# Substitutions in a nanobody designed against HPr

The starting design is a nanobody (VHH) modelled against the phosphocarrier protein HPr from Paenibacillaceae. It lies across a mostly helical face of the target, using framework residues as well as its CDR loops.

Target sequence: MLTKTCVIQNPAGLHARPATMFVQKATSFSCDVNLIKGTKKINGKSIMGVMTLAAKKGDEIVLEVSGDNEAQALEELGAILESAKE

Starting nanobody: QVQLQESGGGLVQPGGSLRLSCAASGFGDENAVLSWVRQAPGEGREWVSSIIVEDDKPYYADSVKGRFTIARDNVKNTLYLLMDSLKSDDTAVYYCAKHTGDLKKGKLLVYWGQGTQVTVSS

The predicted pose of the binder on its target:
Amino acid sequence: MLTKTCVIQNPAGLHARPATMFVQKATSFSCDVNLIKGTKKINGKSIMGVMTLAAKKGDEIVLEVSGDNEAQALEELGAILESAKE
Amino acid sequence: QVQLQESGGGLVQPGGSLRLSCAASGFGDENAVLSWVRQAPGEGREWVSSIIVEDDKPYYADSVKGRFTIARDNVKNTLYLLMDSLKSDDTAVYYCAKHTGDLKKGKLLVYWGQGTQVTVSS
């Protein structure tokens, strides 16, 4: 299991498009993907879960990955969370 | 109120095709995400596909890419899922969902349909 604390950089936050892009990429990995914001832990492969975080620019999100290809998943998914654009 | 109603499910053989429909009012919200989510017996809900209302850009779960197509008709307020090359692993209840809200206020509103059964059986 690997974790990374990511700071949301998108000016509009983790809104519909970046949330959907994250979920799409996450489903390409067989490993478990979770996002943690404060006391909320959600399934990163769930569009409902990711959008429910309501993450804004500057929020800290812990990306947690566990399983096959977890290092690559951490890198690619982390990049989506920290992207200032889509 | 937004109301979602799915149709088009059924029993098909492997390799077959189906078109699911989801009738809904209120598709004009430019911040909305329209989604198909499925749930197989004994499993959690699995995201299948979404379309962003703003520009109609589609997104797909890796397990369905190249086989499923999401589309919508703005005039009829209808969301579609065209399913080709169906496999037994696609057997599930398929739900239509709309995610919308005002991100300035941190609100997320989610609307779900009742689901339509798709069974792929050899």

Numbering is sequential along each chain and follows no antibody scheme. In CDR2, Ile52, Glu54, Asp55 and Tyr59 gather around target Arg17. Framework residues Trp47, Tyr60, Ala61 and Asp62 cover the target helix around Gln24 and Thr27, while Val33 of CDR1 and parts of CDR3 meet the hydrophobic patch around target Met48 and Met51. All structures and binding effects here are predictions, and experiments might show something different.

## p.Val33Phe

Binder Val33 rests against target Ala16 and Met51. What happens with a phenylalanine there?

The mutant ranks worse, so the starting design stays. The ring may be too bulky for these surroundings, though its placement is uncertain.

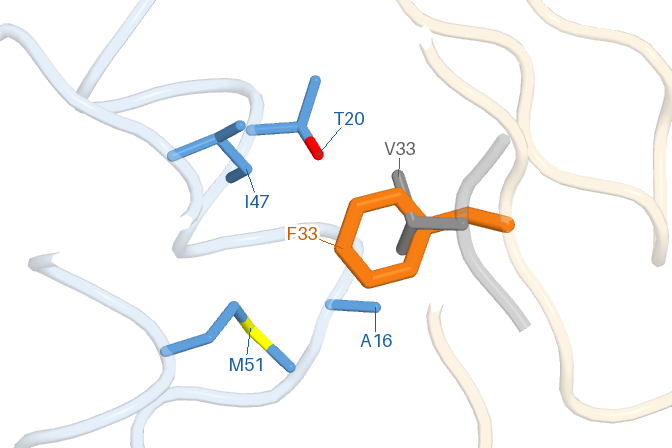
Binder p.Val33Phe near target Ala16, Thr20, Ile47 and Met51, with the old side chain gray, the new one orange and target residues blue. The close-ups each come from a single predicted structure, whose polar contacts are dashed; a bond that most other predictions lack is treated as absent in the text.

## p.Lys57Arg, p.His99Glu and p.Leu103Gly

Lys57 in CDR2 grazes target Arg17. In CDR3, His99 meets target Met48 and Met51, and Leu103 meets target His15. How do arginine, glutamate and glycine fare in their places?

Together they are predicted to bind far worse and are dropped. No reliable binding arrangement emerges. A charge beside the methionines or the loss of leucine's bulk could be responsible, but the effects cannot be separated.

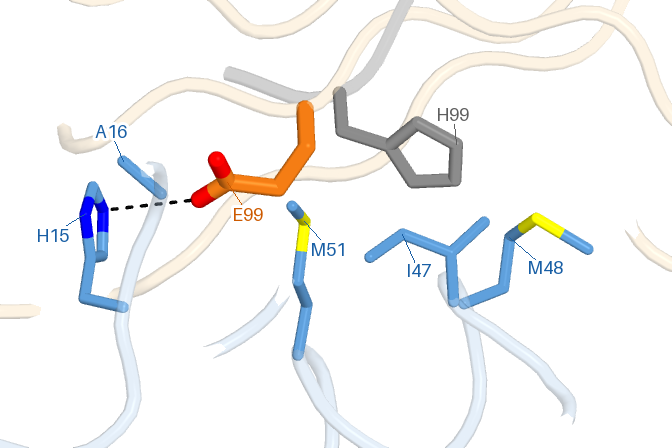
Binder p.His99Glu with target His15, Ala16, Ile47, Met48 and Met51.

## p.Ile52Leu

Ile52 in CDR2 touches target Ala16 and Arg17. Does its isomer leucine make a difference?

The substitution is expected to help, and this mutant becomes the best design so far. Leu52 keeps the contact with target Arg17 and trades Ala16 for Thr20. Branching farther from the backbone may let it fit the helix more comfortably.

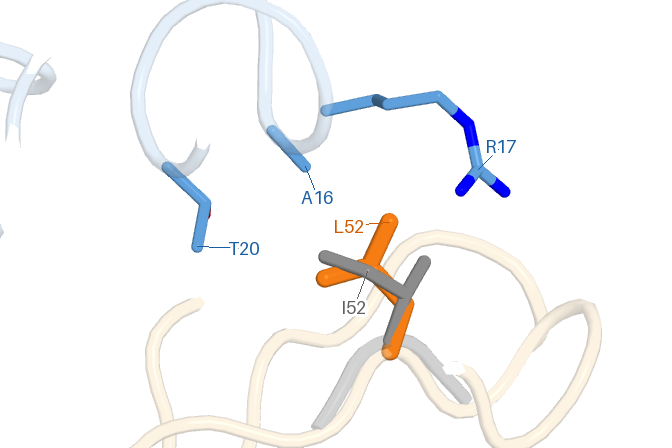
Binder p.Ile52Leu beside target Ala16, Arg17 and Thr20.

## p.Val33Phe alongside Leu52

With Leu52 in the binder, Val33 still contacts target Ala16 and Met51. How does phenylalanine do in this setting?

It ranks far worse, and valine stays. The model cannot place this mutant with confidence, so crowding by the ring remains only a possible explanation.

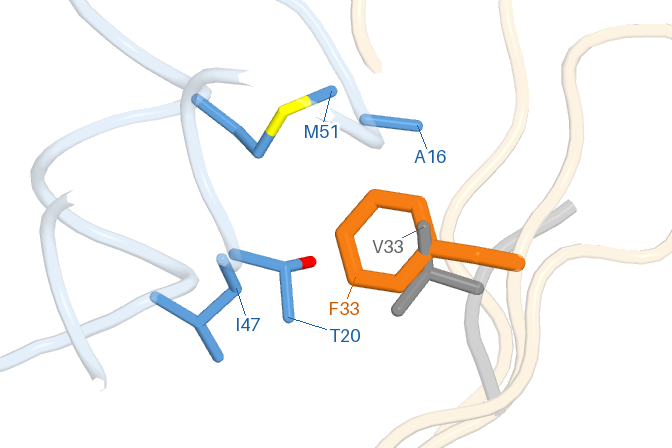
Binder p.Val33Phe among target Ala16, Thr20, Ile47 and Met51.

## p.Asp55Asn

Asp55 in CDR2 forms a salt bridge with target Arg17. What follows when it becomes asparagine?

The change is computed to be strongly unfavorable and is not kept. The complex is poorly defined, but asparagine has nearly the shape of aspartate, which points to the missing negative charge as the cause.

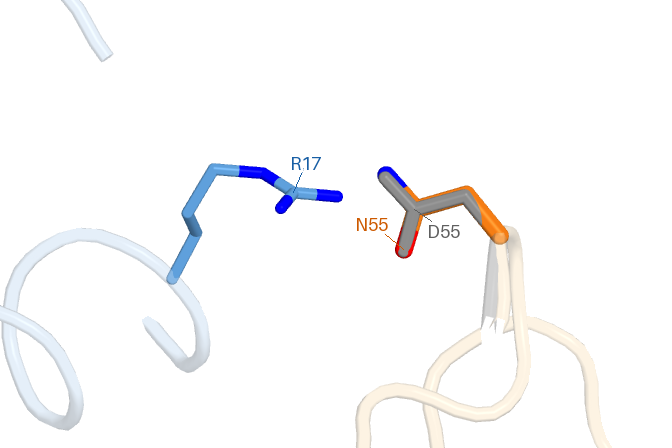
Binder p.Asp55Asn near target Arg17, overlaid on the earlier design's pose.

## p.Leu108Tyr

Leu108 in CDR3 lies against target Met51 and Thr52. What does a tyrosine do here?

This mutant is predicted to bind better and is now the best design so far, carrying Leu52 and Tyr108. The tyrosine retains leucine's partners and also reaches target Met48. Methionine packs well against aromatic rings, which may outweigh the losses nearby: binder Val33 leaves target Met51, and binder His99 leaves target Met48.

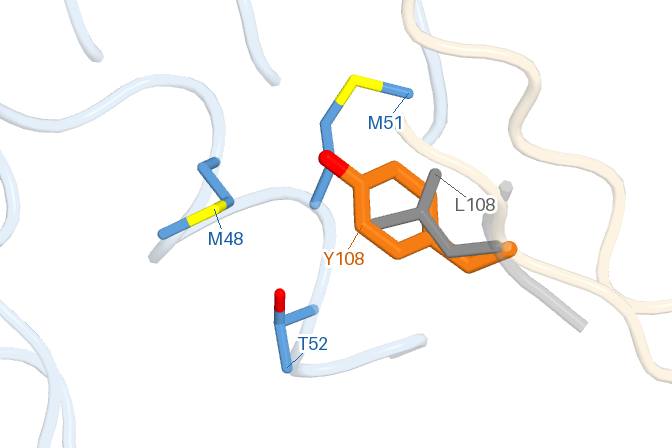
Binder p.Leu108Tyr with target Met48, Met51 and Thr52.

## p.Val33Phe alongside Leu52 and Tyr108

Binder Val33 now touches only Ala16 of the target. What is the effect of phenylalanine this time?

It is expected to hurt badly, so valine remains. There is no dependable structure to inspect, but losing the contact with target Met51 does not seem to have opened usable room for a ring.

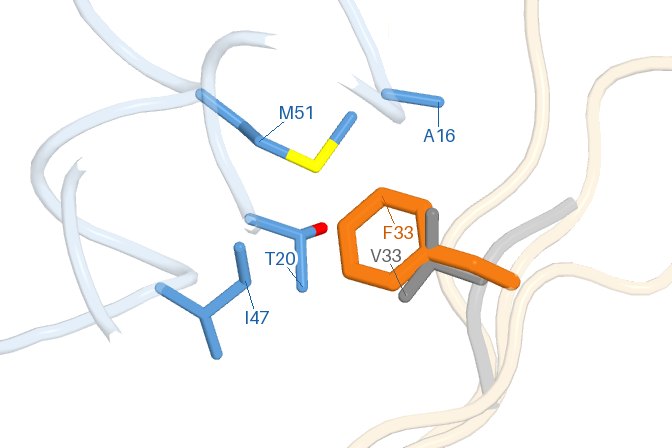
Binder p.Val33Phe laid onto the earlier pose, with target Ala16, Thr20, Ile47 and Met51.

## p.Leu103Ala

In the best design so far, Leu103 of CDR3 only brushes target Ala54 and Lys56. Does shortening it to alanine matter?

The mutant ranks about the same and is not adopted. Ala103 contacts target His15, while binder Val33 regains target Met51, and binder His99 and Trp112 pick up target Met48. These contacts bring no clear advantage, and leucine's extra carbons probably contribute little here.

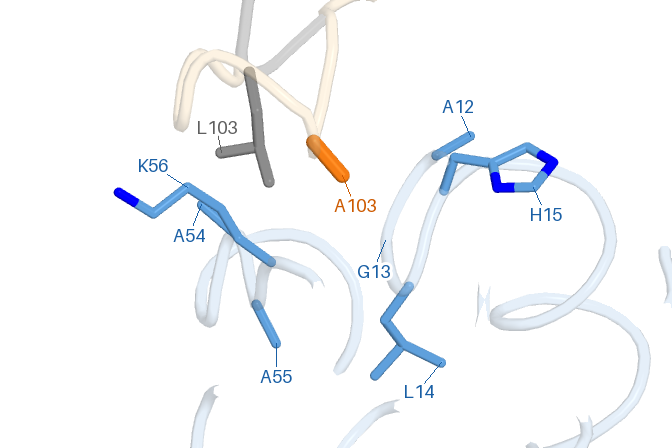
Binder p.Leu103Ala near target Ala12 to His15 and Ala54 to Lys56.

## p.Leu52Ile, p.Glu54Pro and p.Tyr108Leu

Binder Leu52 touches target Arg17 and Thr20, Glu54 makes a salt bridge to that arginine, and Tyr108 covers target Met48, Met51 and Thr52. What if positions 52 and 108 revert while 54 becomes proline?

Predicted binding is far worse, and the set is discarded. Its geometry is uncertain. Besides undoing substitutions that ranked better, it removes a charge and constrains the CDR2 backbone, any of which could contribute.

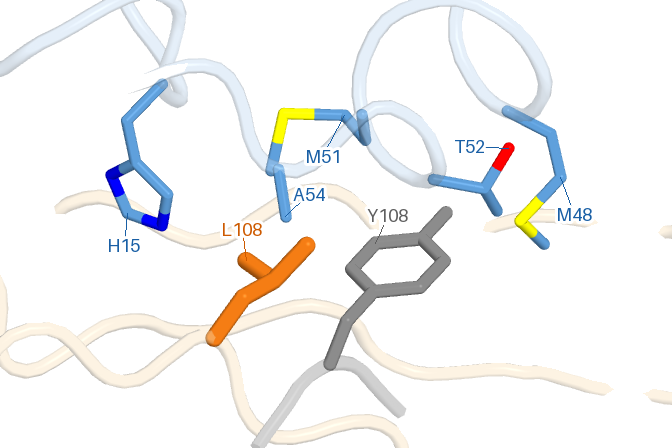
Binder p.Tyr108Leu with target His15, Met48, Met51, Thr52 and Ala54.

## p.His99Tyr

His99 of CDR3 now sits against target Ile47 and Met51. How does the larger ring of tyrosine compare?

It ranks far worse, leaving histidine in place. The model settles on no clear arrangement, though one plausible reading is that tyrosine needs more space than this site offers.

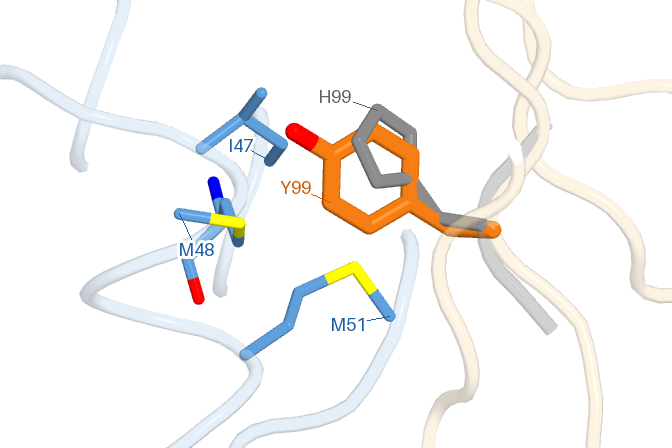
Binder p.His99Tyr superposed on the earlier pose, beside target Ile47, Met48 and Met51.

## p.Tyr59Glu

Tyr59 in CDR2 hydrogen-bonds to target Arg17 and lies along Thr20, Met21 and Gln24 of the same helix. What happens with glutamate instead?

The substitution is computed to be highly unfavorable and is set aside. The new contacts are unclear. Glutamate could in principle pair with arginine, but it probably cannot replace the ring's broad contact with the helix.

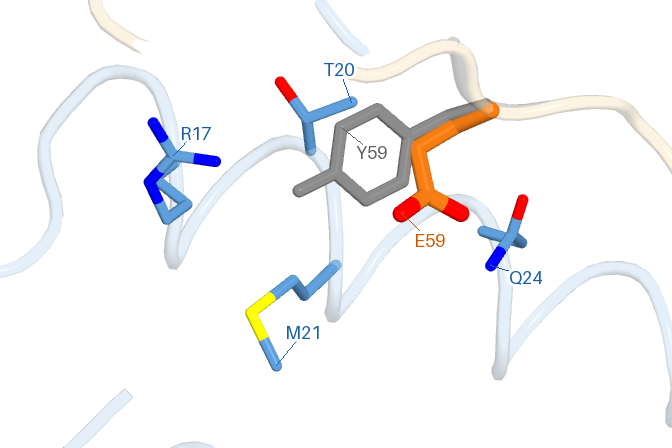
Binder p.Tyr59Glu on the earlier pose, with target Arg17, Thr20, Met21 and Gln24.

## p.Asp55Gly

Binder Asp55 pairs with target Arg17. How does the design respond to glycine, which has no side chain?

The mutant is predicted to bind much worse, and aspartate is retained. No trustworthy pose results. Glycine cannot make the salt bridge and may also loosen the loop.

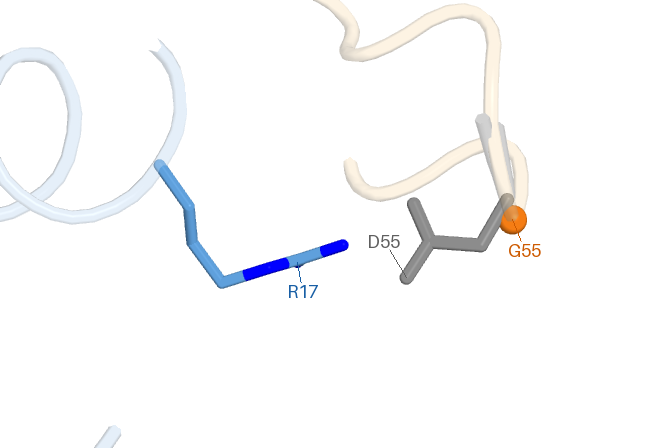
Binder p.Asp55Gly overlaid on the earlier pose, next to target Arg17.

## p.Asp55Tyr

What if binder Asp55 exchanges its salt bridge to target Arg17 for a tyrosine, whose ring can stack with arginine?

This is expected to hurt greatly and is not carried forward. The ring's position is unresolved. With asparagine, glycine and tyrosine all ranking far below aspartate despite their different sizes, charge is the likeliest common factor.

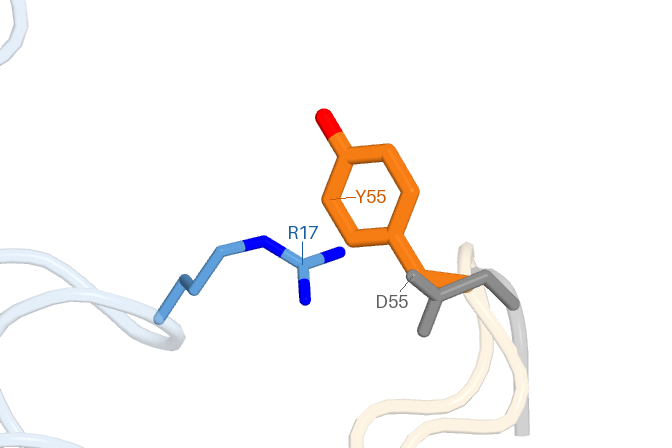
Binder p.Asp55Tyr and target Arg17, shown on the earlier pose.

## p.Ser50Tyr, p.Leu52Gln and p.Tyr59Thr

In CDR2, Ser50 skims target Thr20, Leu52 meets target Arg17 and Thr20, and Tyr59 spans target Arg17, Thr20, Met21 and Gln24. What comes of tyrosine, glutamine and threonine at these positions?

The combination ranks far worse and is dropped, with no convincing placement on the target. Added bulk at 50, polarity at 52 and the missing ring at 59 are all possible causes.

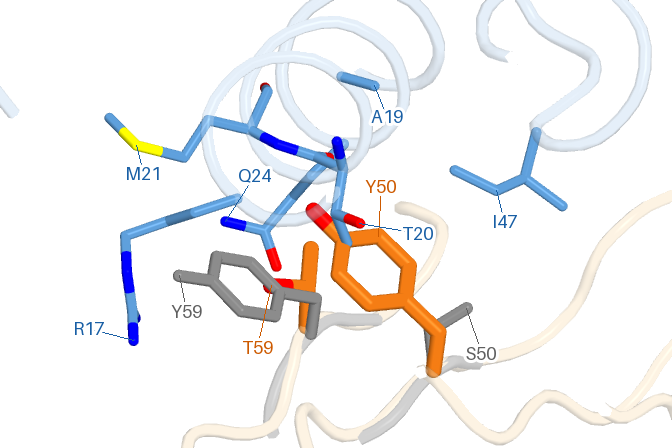
Binder p.Tyr59Thr and p.Ser50Tyr on the earlier pose, near target Arg17, Ala19, Thr20, Met21, Gln24 and Ile47.

## p.Leu52Ile, p.Tyr59Asn and p.Gly101Ala

Binder Leu52 and Tyr59 both contact target Arg17 and Thr20, whereas Gly101 in CDR3 has no lasting target partner. How do isoleucine, asparagine and alanine perform together?

They are computed to be very unfavorable, and none is kept. Without a reliable structure, losing Tyr59 is a reasonable suspect, given the glutamate result, but the other substitutions may share responsibility.

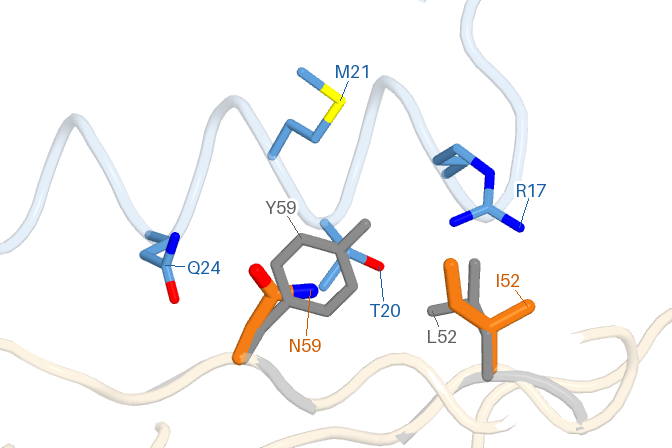
Binder p.Tyr59Asn and p.Leu52Ile on the earlier pose, with target Arg17, Thr20, Met21 and Gln24.

## p.Tyr59Asp

Binder Tyr59 links target Arg17 with the surface formed by Thr20, Met21 and Gln24. What does aspartate do in its place?

Binding is predicted to be far worse, so tyrosine stays. The pose is again uncertain. As with glutamate, a negative charge seems a poor exchange for an aromatic surface.

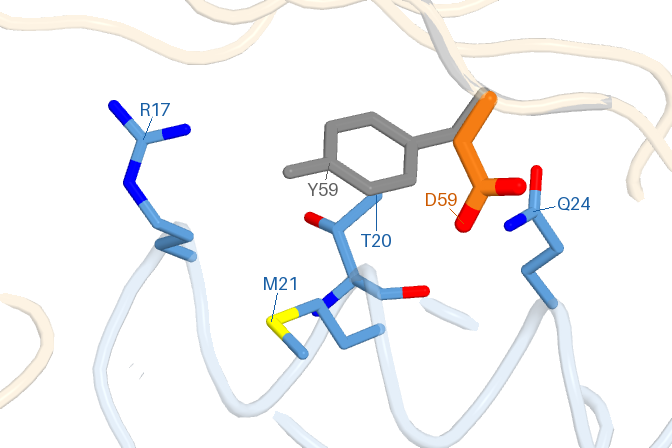
Binder p.Tyr59Asp superposed on the earlier pose, beside target Arg17, Thr20, Met21 and Gln24.

## p.Val33Phe, p.Leu52Ile and p.Leu103Tyr

Binder Val33 touches target Ala16, Leu52 meets target Arg17 and Thr20, and Leu103 lightly contacts target Ala54 and Lys56. What happens when they become phenylalanine, isoleucine and tyrosine?

The mutant ranks better, and all three substitutions are kept. Phe33 nestles against target Ala16, Ile47 and Met51, Ile52 retains target Arg17, and Tyr103 reaches target His15 and Met51. Binder Asp62 gains packing against target Thr27 and binder Trp112 against target Met48, while binder His99 loses target Met51.

Phe33 alone ranks worse in every background tried, including the start, which has Ile52. Its fit here may therefore depend on Tyr103, or on having Ile52 and Tyr108 together. No single substitution can take the credit.

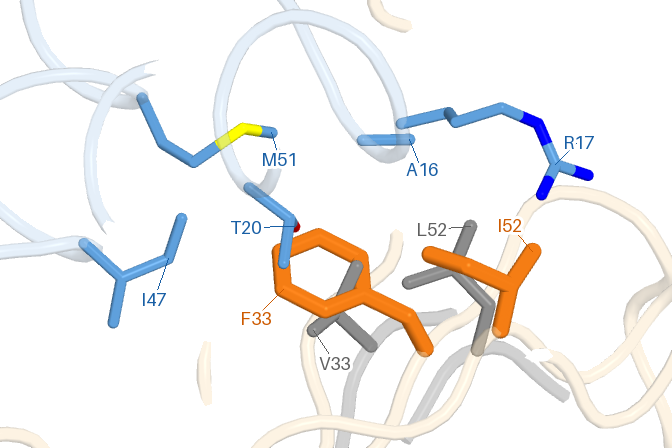
Binder p.Val33Phe and p.Leu52Ile with target Ala16, Arg17, Thr20, Ile47 and Met51.

## The resulting design and what HPr asks of a binder

The best design overall differs from the start by p.Val33Phe, p.Leu103Tyr and p.Leu108Tyr. It ranks far better than the start, and its interface is predicted with confidence.

Final nanobody: QVQLQESGGGLVQPGGSLRLSCAASGFGDENAFLSWVRQAPGEGREWVSSIIVEDDKPYYADSVKGRFTIARDNVKNTLYLLMDSLKSDDTAVYYCAKHTGDYKKGKYLVYWGQGTQVTVSS

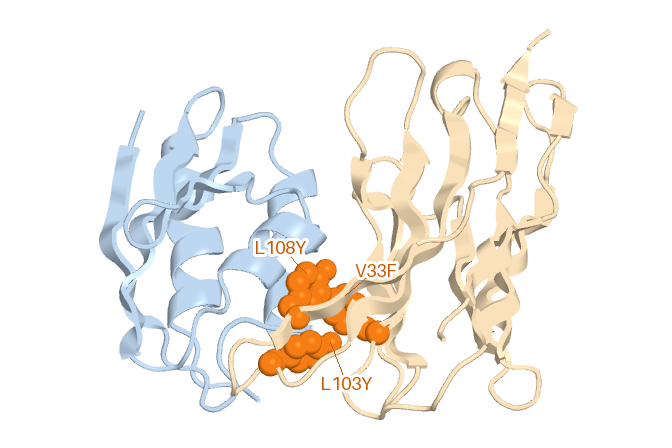
The whole final complex, with the target pale blue, the binder pale orange and side chains that differ from the start as orange spheres.

Around target Arg17, the predictions favor salt bridges from binder Glu54 and Asp55, with the clearest evidence for Asp55. They also favor a branched hydrophobic residue at binder position 52 and a tyrosine at 59, which both hydrogen-bonds to the arginine and covers the helix. The framework contributes packing through Trp47, Ala61 and Trp112 and backbone hydrogen bonds through Tyr60 and Asp62, although no mutant tests these positions.

Around target Met51, the predictions favor aromatic side chains: tyrosine at binder position 108, joined by Phe33 and Tyr103 in combination with Ile52. They disfavor removing the charge at 55, exchanging the ring at 59 for an acid, enlarging His99 to tyrosine, and introducing Phe33 on its own.